The target was a chalcone isomerase domain-containing protein from Rhodocyclales.

Target sequence: MSIISSSAVHKALSAFALLLAVTFAGASTWQTPDLLGGRDAGWRMVGEGQMRWLGFRIYDASLWATDDAAPTDGAFALEIRYHRDIASTRLVDTSLDEMRRLGVAEESRIEAWRDDLEAAFPDVVSGDVIVGVREADGSAVFYHRGERTVRIEDADFADAFFAIWLDERTREPGLREALLGRGDDG

Starting antibody Fv, numbered sequentially along each chain (H: marks heavy, L: light, and target residues have no prefix): VH: QVQLVQSGAEVKKPGSSVKVSCKASGGSLDDSYISWVRQAPGQGLEWMGGIMQHLFDRNYAQKFQGRVTITADESTSTAYMELSSLRSEDTAVYYCARTEAGDDDEDDEGQLIIVIWGQGTTVTVSS VL: QSALTQPASVSASPGQSITISCTGTSSDIGDYDEMSWYQQHPGKAPKLLIFDVNKRPSGVSHRFSGSKSGNTASLTISGLQAEDEADYYCSSITDDDTFVFGTGTKVTVL

Backbone model:
């Protein structure tokens, strides 16, 4: 009967596999400043808010910049943490529809950005984070779960995309004020 | 204004399934939440679940998890609720309800809500 | 987890005011900012009266008002009229994004 020696081998493998699983879960933790060079590079949260629709929580959002007084004059980042599973096609279609409603460009130009949005946005599940960065050179860079999905070197696209949240005609003016650090307090 | 028209009354045997339809007119399902609420004879309202097509997944009350399936067909603007493994205590009126954002004017206090109810579908489960 | 208790019945004479309570009775109902109230006449579908604790949809009489204090939401009907005789339900969205209805209150106009 060698059950004891077989049990010792299984216990060692099980403990090792458990440690690897824990290491995977813990090692993937990141925060938006880490993508941007950290707080030592001057990045600070300007504001944060929550998107609700018909009472449901859709996502939490925060705006990060190096200049609190004029946060959209330089580089900035928008972090979105989703509370819902949302298909890539819905993220893309909704973004295009909001750009159309805002009149940010001619229709043919907006539709041409579909490929860029498709590269930027995978399917998301509840708890996922997407970070969009507008760089000082006008490029838009996107991250999903801390990994870059795409860099889009088109300043007109970047301005149009972030206008969805930051233009005064946004569908969500309360969220805009919260992101800009001017929202209601409890 | 949007109206919700539900399928007709049904008589079912225990252990079978029922599928109730809820057709919306005057609007798309994309911008609304369709919920299903039932009411047993002489009892209160009981939420079963709902769907917001294309932007959210379905959600269900835990009591009905595994027995209820809620779907939608955008091409016909129709939502469906299917309840399986029927029992006599599933005898009830089944309502669909549509929740949507109302038009805002100058009021920035928050999102206005409109809720529209279907006429109800009586499901009787008897041996 | 989520349960909302209402009085079984309330009655008053025309012209009087009544208040219907809605109280969480078990685990955390979370934030009550999403409280709603529905009116249901016999044989009819429910109708929304109040959402977000105290907001009235278009077309709902100003005689209906909502409030909250602590773990209790309240619906007040002032100037009670015969057509107010109905069943009334509170409702909330839980932290798990599910809905719950209160136990219901029958209002009788004497």
């Amino acid at each position: 009967m060698s059950i004891i020696s077989s049990s010792a081998v299984h216990k060692a493998l099980s403990a090792f596999a458990l440690l690897l699983a824990v290491t995977f879960a813990g090692a993937s933790t990141w925060q938006t400043p880490d993508l941007l060079g950290g707080r030592d590079a001057g990045w600070r949260m300007v504001g944060e808010g929550q998107m609700r629709w018909l009472g449901f929580r859709i996502y939490d959002a925060s705006l990060w910049a190096t200049d609190d007084a004029a946060p959209t004059d330089g580089a900035f980042a928008l972090e979105i943490r989703y509370h819902r599973d949302i298909a890539s096609t819905r993220l893309v279609d909704t973004s295009l529809d909001e750009m159309r409603r805002l009149g940010v460009a001619e229709e043919s130009r907006i539709e041409a950005w579909r490929d860029d949005l498709e590269a930027a946005f995978p399917d998301v599940v509840s708890g996922d984070v997407i970070v969009g960065v507008r760089e000082a050179d006008g490029s838009a860079v996107f991250y999903h779960r801390g990994e870059r999905t795409v860099r889009i070197e088109d300043a007109d696209f970047a301005d149009a995309f972030f206008a969805i949240w930051l233009d005064e005609r946004t569908r969500e003016p309360g969220l805009r004020e919260a992101l800009l650090g001017r929202g209601d307090d409890g | 204004q949007v109206q919700l028209v539900q399928s007709g009354a049904e008589v079912k045997k225990p252990g079978s399934s029922v599928k109730v339809s809820c057709k919306a007119s005057g609007g798309s399902l994309d911008d609304s939440y369709i919920s299903w609420v039932r009411q047993a004879p002489g009892q209160g309202l009981e939420w079963m679940g709902g769907i917001m097509q294309h932007l959210f997944d379905r959600n269900y009350a835990q009591k009905f998890q595994g027995r209820v399936t809620i779907t939608a067909d955008e091409s016909t603007s129709t939502a469906y609720m299917e309840l399986s493994s029927l029992r006599s205590e599933d005898t009830a009126v089944y309502y669909c309800a549509r929740t949507e954002a109302g038009d805002d004017d100058e009021d920035d206090e928050g999102q206005l809500i409109i809720v529209i109810w279907g006429q109800g579908t009586t499901v009787t489960v008897s041996s | 987890q989520s349960a909302l208790t209402q009085p079984a019945s309330v009655s008053a004479s025309p012209g009087q005011s009544i208040t219907i309570s809605c109280t969480g009775t078990s685990s955390d109902i979370g934030d009550y900012d999403e409280m709603s109230w529905y009116q249901q006449h016999p044989g009819k579908a429910p109708k929304l009266l109040i959402f977000d604790v105290n907001k009235r949809p278009s077309g709902v009489s100003h005689r209906f008002s909502g409030s909250k204090s602590g773990n209790t939401a309240s619906l007040t009907i002032s100037g009670l009229q015969a057509e107010d005789e109905a069943d009334y339900y509170c409702s909330s969205i839980t932290d798990d994004d599910t809905f719950v209805f209160g136990t219901g209150t029958k209002v009788t106009v004497l």

All structures and binding changes described here were computed predictions, with nothing measured at the bench.

The first mutant was H:H54Q, in CDR-H2. The histidine lay against R90 on a target helix, hydrogen bonding to it through both side chain and backbone. Against the target, the glutamine form was predicted to perform on a par with the baseline, the starting design, which was kept. The pose shifted, and H:Q54 left R90 to rest on W53. The new contact may have offset those lost.

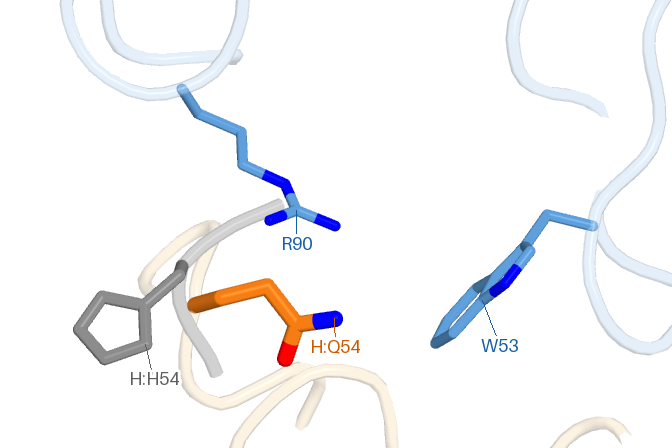
H:H54Q with target W53 and R90, showing the old side chain in gray, the new one in orange and the target in blue. These views use one predicted model apiece and draw its polar contacts as dashes; the text goes by what most predictions agree on, which may be fewer bonds.

L:I93W changed a CDR-L3 isoleucine that sat against G55, in the target's turn between W53 and F56. The predicted binding outlook was negative, and the mutation was dropped. No reliable pose emerged. An indole was perhaps too bulky to fit so close to the target's backbone.

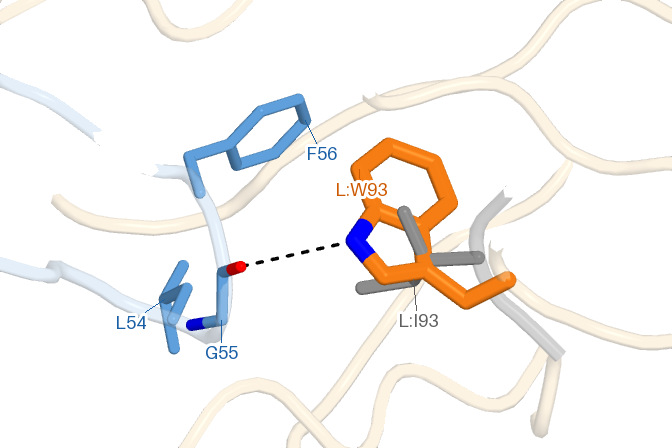
L:I93W with target L54, G55 and F56.

H:L55R replaced a CDR-H2 leucine that only grazed D85, I86 and R90. Modelled binding deteriorated versus the baseline, which stayed. The complex could not be placed with confidence. Although D85 offered an opposite charge, arginine may have been a poor neighbour for greasy I86 and positive R90.

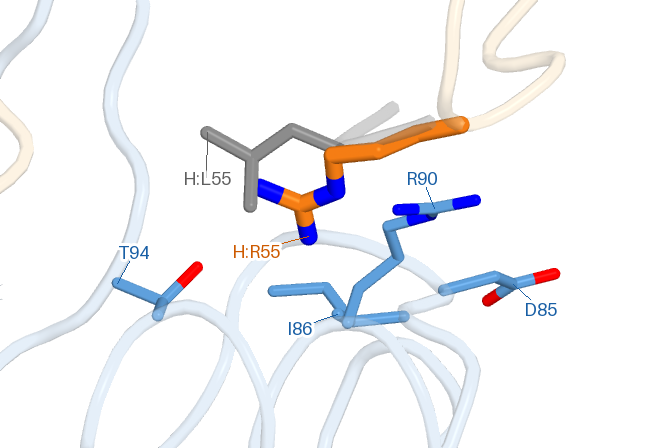
H:L55R laid onto the earlier pose, with target D85, I86, R90 and T94.

The next mutant combined H:D31E, H:Y33Q and H:L55V. In CDR-H1, H:D31 brushed W53 and L54 while H:Y33 leaned on F56; H:L55 was in light contact with D85, I86 and R90. Together the mutations were predicted to weaken binding, and none was kept. With three changes and no trustworthy pose, the loss could not be pinned on any one.

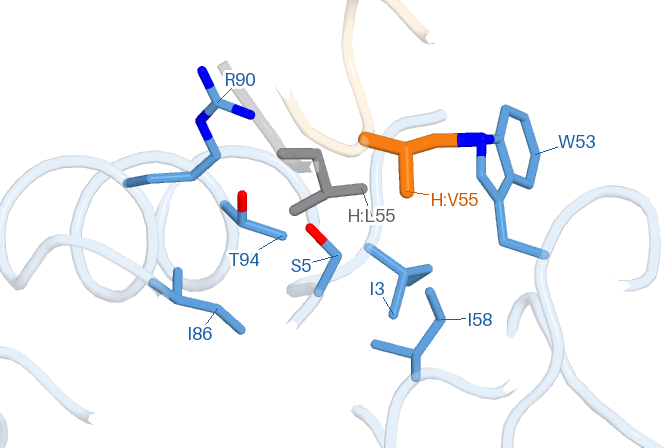
H:L55V with nearby target residues, including W53, I58, I86 and R90.

H:Y33F removed just the hydroxyl from the tyrosine resting on F56. This form was computed to perform about as well as the baseline, which stood. The ring still met F56, though the pose moved and the backbone hydrogen bond from H:H54 to R90 was lost. The hydroxyl seemed to contribute little.

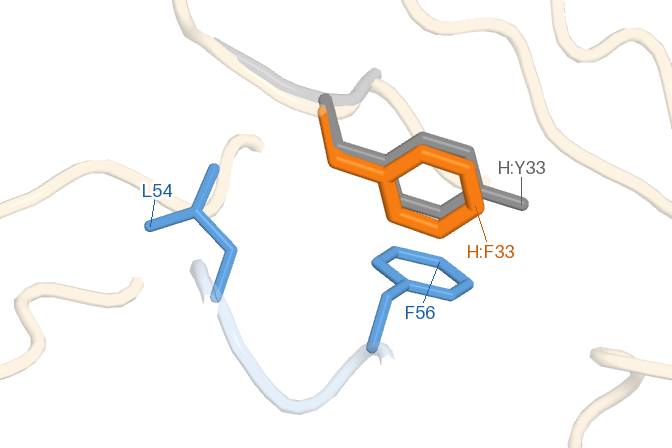
H:Y33F with target L54 and F56, the old binder laid onto the new pose.

L:I93L swapped the isoleucine over G55 for its isomer. The predicted outlook was positive, and this mutant became the baseline. Leucine kept G55 and also reached F56, while H:F56 took over from H:H54 in packing against R90. Moving the branch one carbon outward probably let the side chain follow the turn more closely, without tryptophan's bulk.

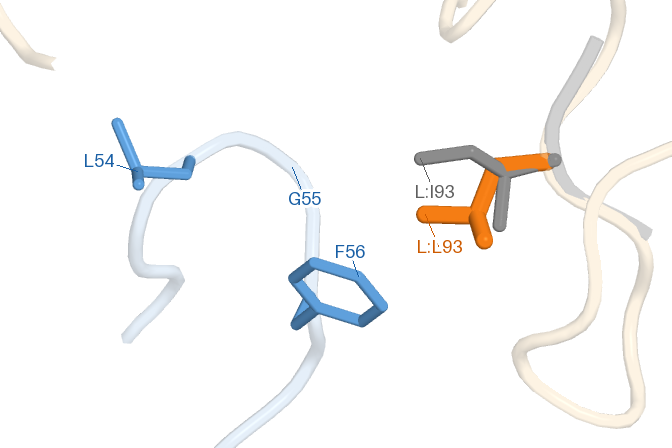
L:I93L with target L54, G55 and F56.

H:L55F enlarged a leucine that now skimmed I58 and D85. Modelled binding held steady, so the baseline was unchanged. In a shifted pose, the ring nestled against W53, I58 and I86, H:D30 formed a salt bridge with R90, and H:I113 met L54. However, H:T99 let go of L54 and L:L93 of G55. The hydrophobic patch appeared to accept a ring, but with gains and losses roughly cancelling.

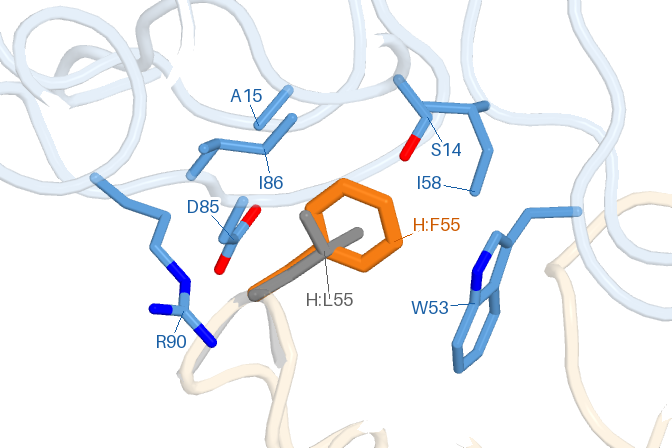
H:L55F with target residues including W53, I58 and I86, the old binder laid onto the new pose.

H:F56L altered the CDR-H2 phenylalanine lying along R90. It had little effect on predicted binding and was not adopted. The pose adjusted, leucine covered R90 in turn, and L:Y32 reached R57. The arginine's long stem apparently accepted an aliphatic partner as readily as an aromatic one.

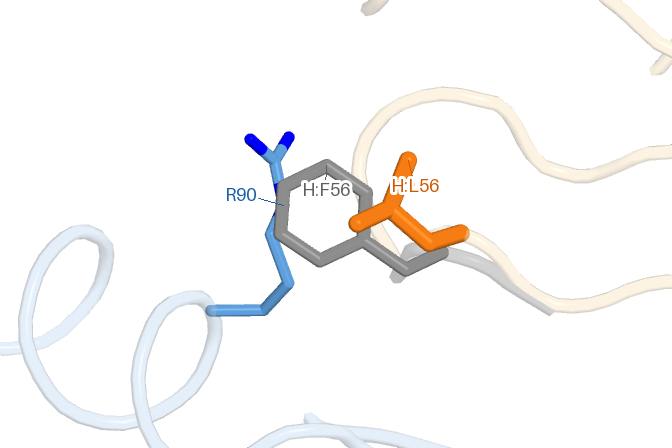
H:F56L with target R90, the old binder laid onto the new pose.

H:D57R reversed the charge of a CDR-H2 aspartate that formed a salt bridge with R84, in a target loop. The arginine form was predicted to perform far worse than the baseline and was discarded. It gave no dependable pose. The likely cause was a long, positive side chain facing R84, turning attraction into repulsion.

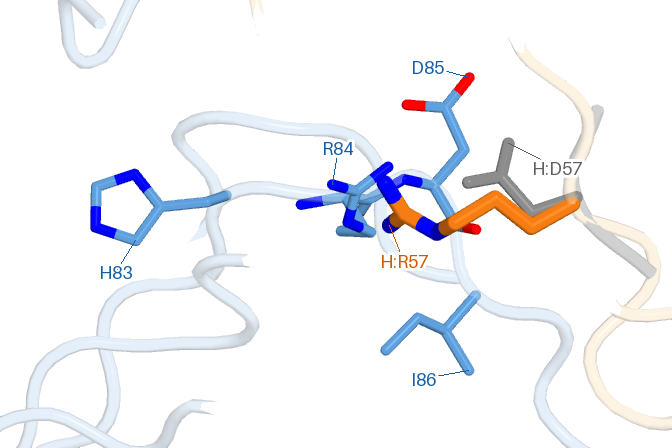
H:D57R laid onto the earlier pose, with target H83, R84, D85 and I86.

H:H54I, H:G110H and H:L112S were made together. H:H54 held R90 through a backbone hydrogen bond, and neither CDR-H3 residue touched the target consistently. The predicted outlook was favorable, and all three entered the baseline. H:I54 kept the backbone bond and added packing on W53. Its neighbours settled in too, H:L55 against I58 and I86 and H:F56 against A87, although H:T99 lost L54 and L:L93 lost G55. H:H110 and H:S112 made no lasting contact. A snugger hydrophobic fit of CDR-H2 was a plausible explanation, but no mutation was tested alone, and the CDR-H3 changes could have acted indirectly.

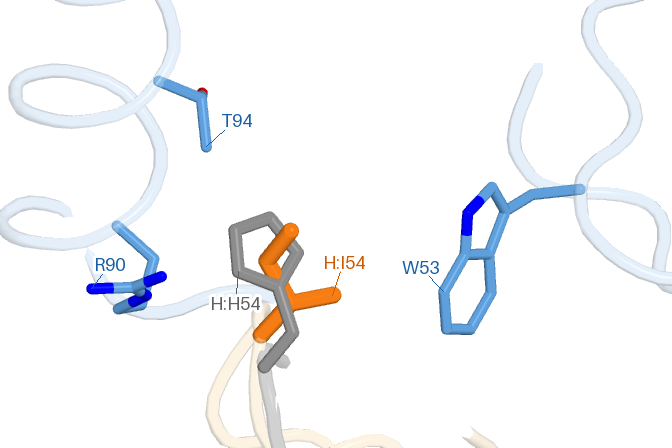
H:H54I with target W53, R90 and T94.

H:Q111S shortened a CDR-H3 glutamine that had touched W53 and L54 in the starting design but had no stable contact in the baseline. Computed binding stayed level, and the glutamine was retained. Serine found no regular partner either, suggesting that the position mattered little in this pose.

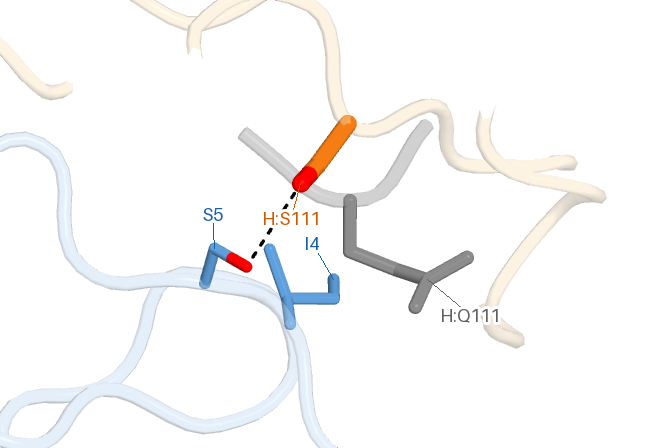
H:Q111S with target I4 and S5, the old binder laid onto the new pose.

Another mutant joined H:Y33L, H:T99P and L:F99L. H:Y33 and the CDR-L3 residue L:F99 both pressed on F56, while H:T99 scarcely reached L54. The combination was expected to weaken binding and was set aside. The pose shifted, with H:L33 touching W53, L54 and F56, and H:P99 touching L54. H:I113 gained F56, L:Y32 gained R52 and L:L93 regained G55, but L:L99 fell out of contact and H:M52 lost I58. Those losses may have outweighed the additions, though the mutations could not be judged separately.

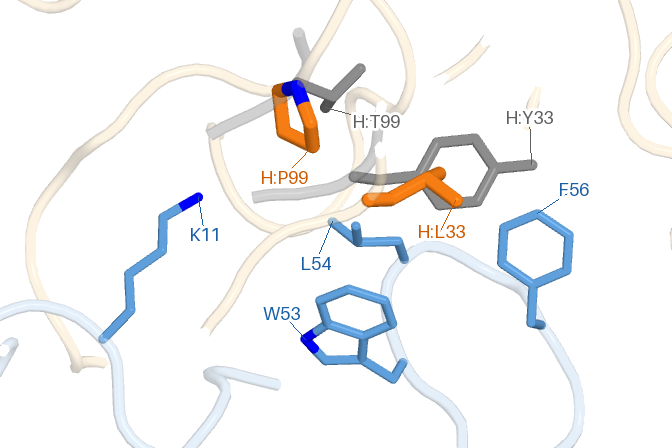
H:Y33L and H:T99P with target K11, W53, L54 and F56, the old binder laid onto the new pose.

H:Y33W put a larger ring in place of the tyrosine on F56. This form performed worse than the baseline in the prediction and was not kept. Tryptophan still touched F56, but H:L55 came away from I58, and H:D57 lost its packing and hydrogen bond with D85. The extra bulk may have propped CDR-H2 off the target.

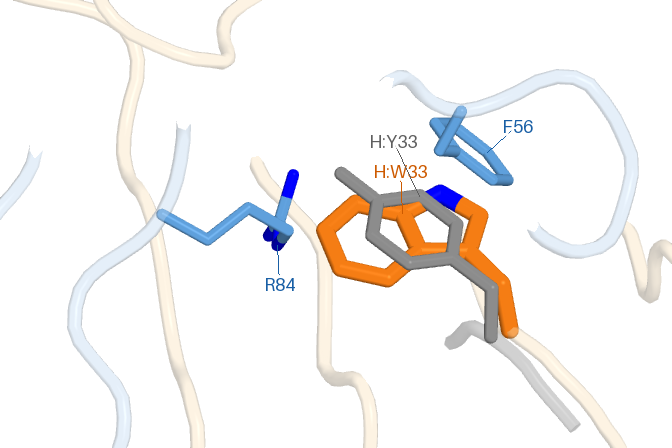
H:Y33W with target F56 and R84.

H:D57S neutralized an aspartate that lay against R84 and D85. It made a salt bridge to R84 and a hydrogen bond to the D85 backbone, but also sat near the negative side chain of D85. The predicted outlook was positive, making this the new baseline. In a shifted pose, serine hydrogen bonded to both R84 and the D85 backbone. H:M52 picked up R84, H:Q111 met A8 and L:Y32 met R57. With opposite charges side by side on the target, a small neutral residue probably kept the polar contacts while escaping the repulsion that either aspartate or arginine faced.

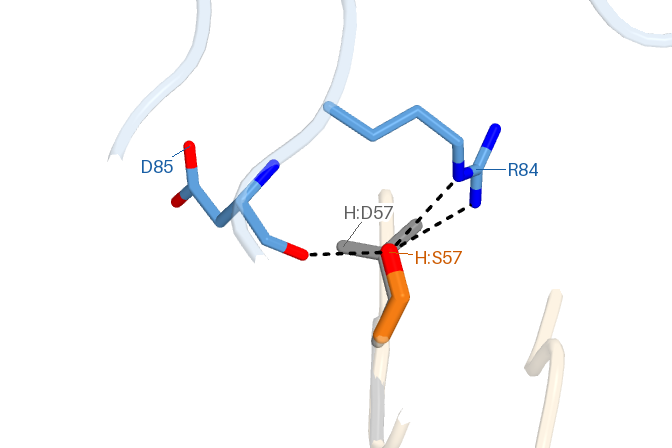
H:D57S with target R84 and D85, the old binder laid onto the new pose.

H:Y33S cut the tyrosine on F56 down to a small polar residue. Modelled binding improved over the baseline, and the mutation was carried forward. Serine still touched F56, and the pose moved to engage the light chain: L:E34 packed against R57, L:D52 formed a salt bridge with R52, and the L:L93 backbone hydrogen bonded to R57. H:Q111 left A8, and L:L93 left F56. Removing the ring may have let the Fv seat differently, consistent with phenylalanine changing little and tryptophan hurting. The glutamine and leucine versions had carried other mutations, so they did not test size cleanly.

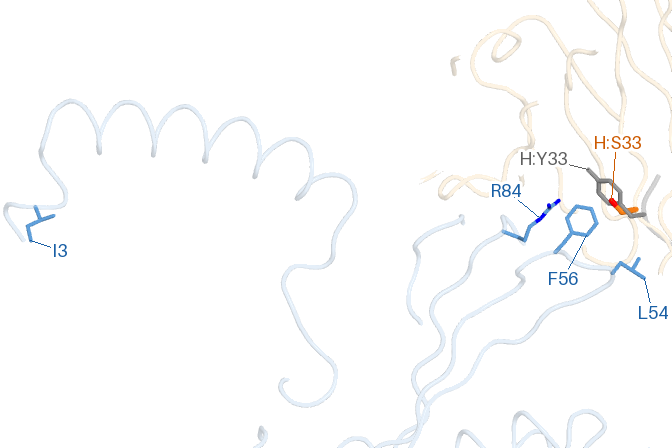
H:Y33S with target I3, L54, F56 and R84.

This mutant was the best overall, with a confidently modelled interface and far better predicted binding than the start. It carried H:Y33S, H:H54I, H:D57S, H:G110H, H:L112S and L:I93L.

Final sequence: VH: QVQLVQSGAEVKKPGSSVKVSCKASGGSLDDSSISWVRQAPGQGLEWMGGIMQILFSRNYAQKFQGRVTITADESTSTAYMELSSLRSEDTAVYYCARTEAGDDDEDDEHQSIIVIWGQGTTVTVSS VL: QSALTQPASVSASPGQSITISCTGTSSDIGDYDEMSWYQQHPGKAPKLLIFDVNKRPSGVSHRFSGSKSGNTASLTISGLQAEDEADYYCSSLTDDDTFVFGTGTKVTVL

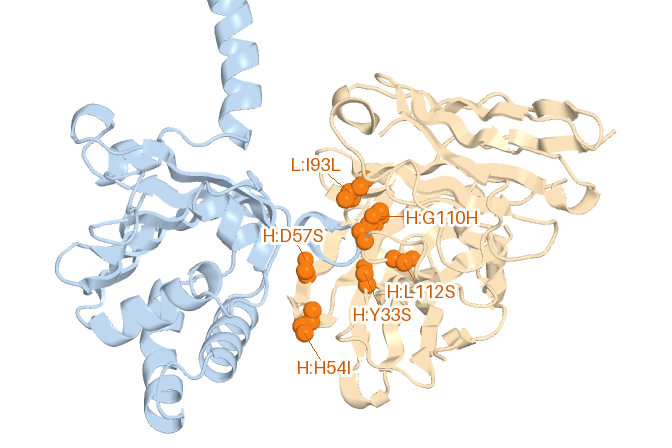
The whole final complex, with the target in pale blue, the binder in pale orange and side chains that differ from the start as orange spheres.

The predictions favored a binder that covered the target's hydrophobic W53, F56, I58 and I86 with nonpolar side chains, chiefly from CDR-H2. H:M52 spanned W53, F56 and I58, H:I54 lay on W53, and H:L55 lay on I58 and I86, with backbone hydrogen bonds to R90 and A87 securing the loop. H:F56 covered A87 and R90, while L:F99 met F56 and H:I113 met L54. Phenylalanine at H:55 and leucine at H:56 were tolerated without gain.

Charge was best placed on the light chain, where L:E34, L:D52 and L:D97 paired with R52 and R57. L:Y32 and the CDR-L3 backbone also held R57. The models preferred a small, neutral hydrogen-bonding residue at H:57 facing R84 and D85, a small one at H:33 beside F56, and leucine at L:93. They disfavored tryptophan at H:33 or L:93, and arginine at H:55 or, above all, H:57.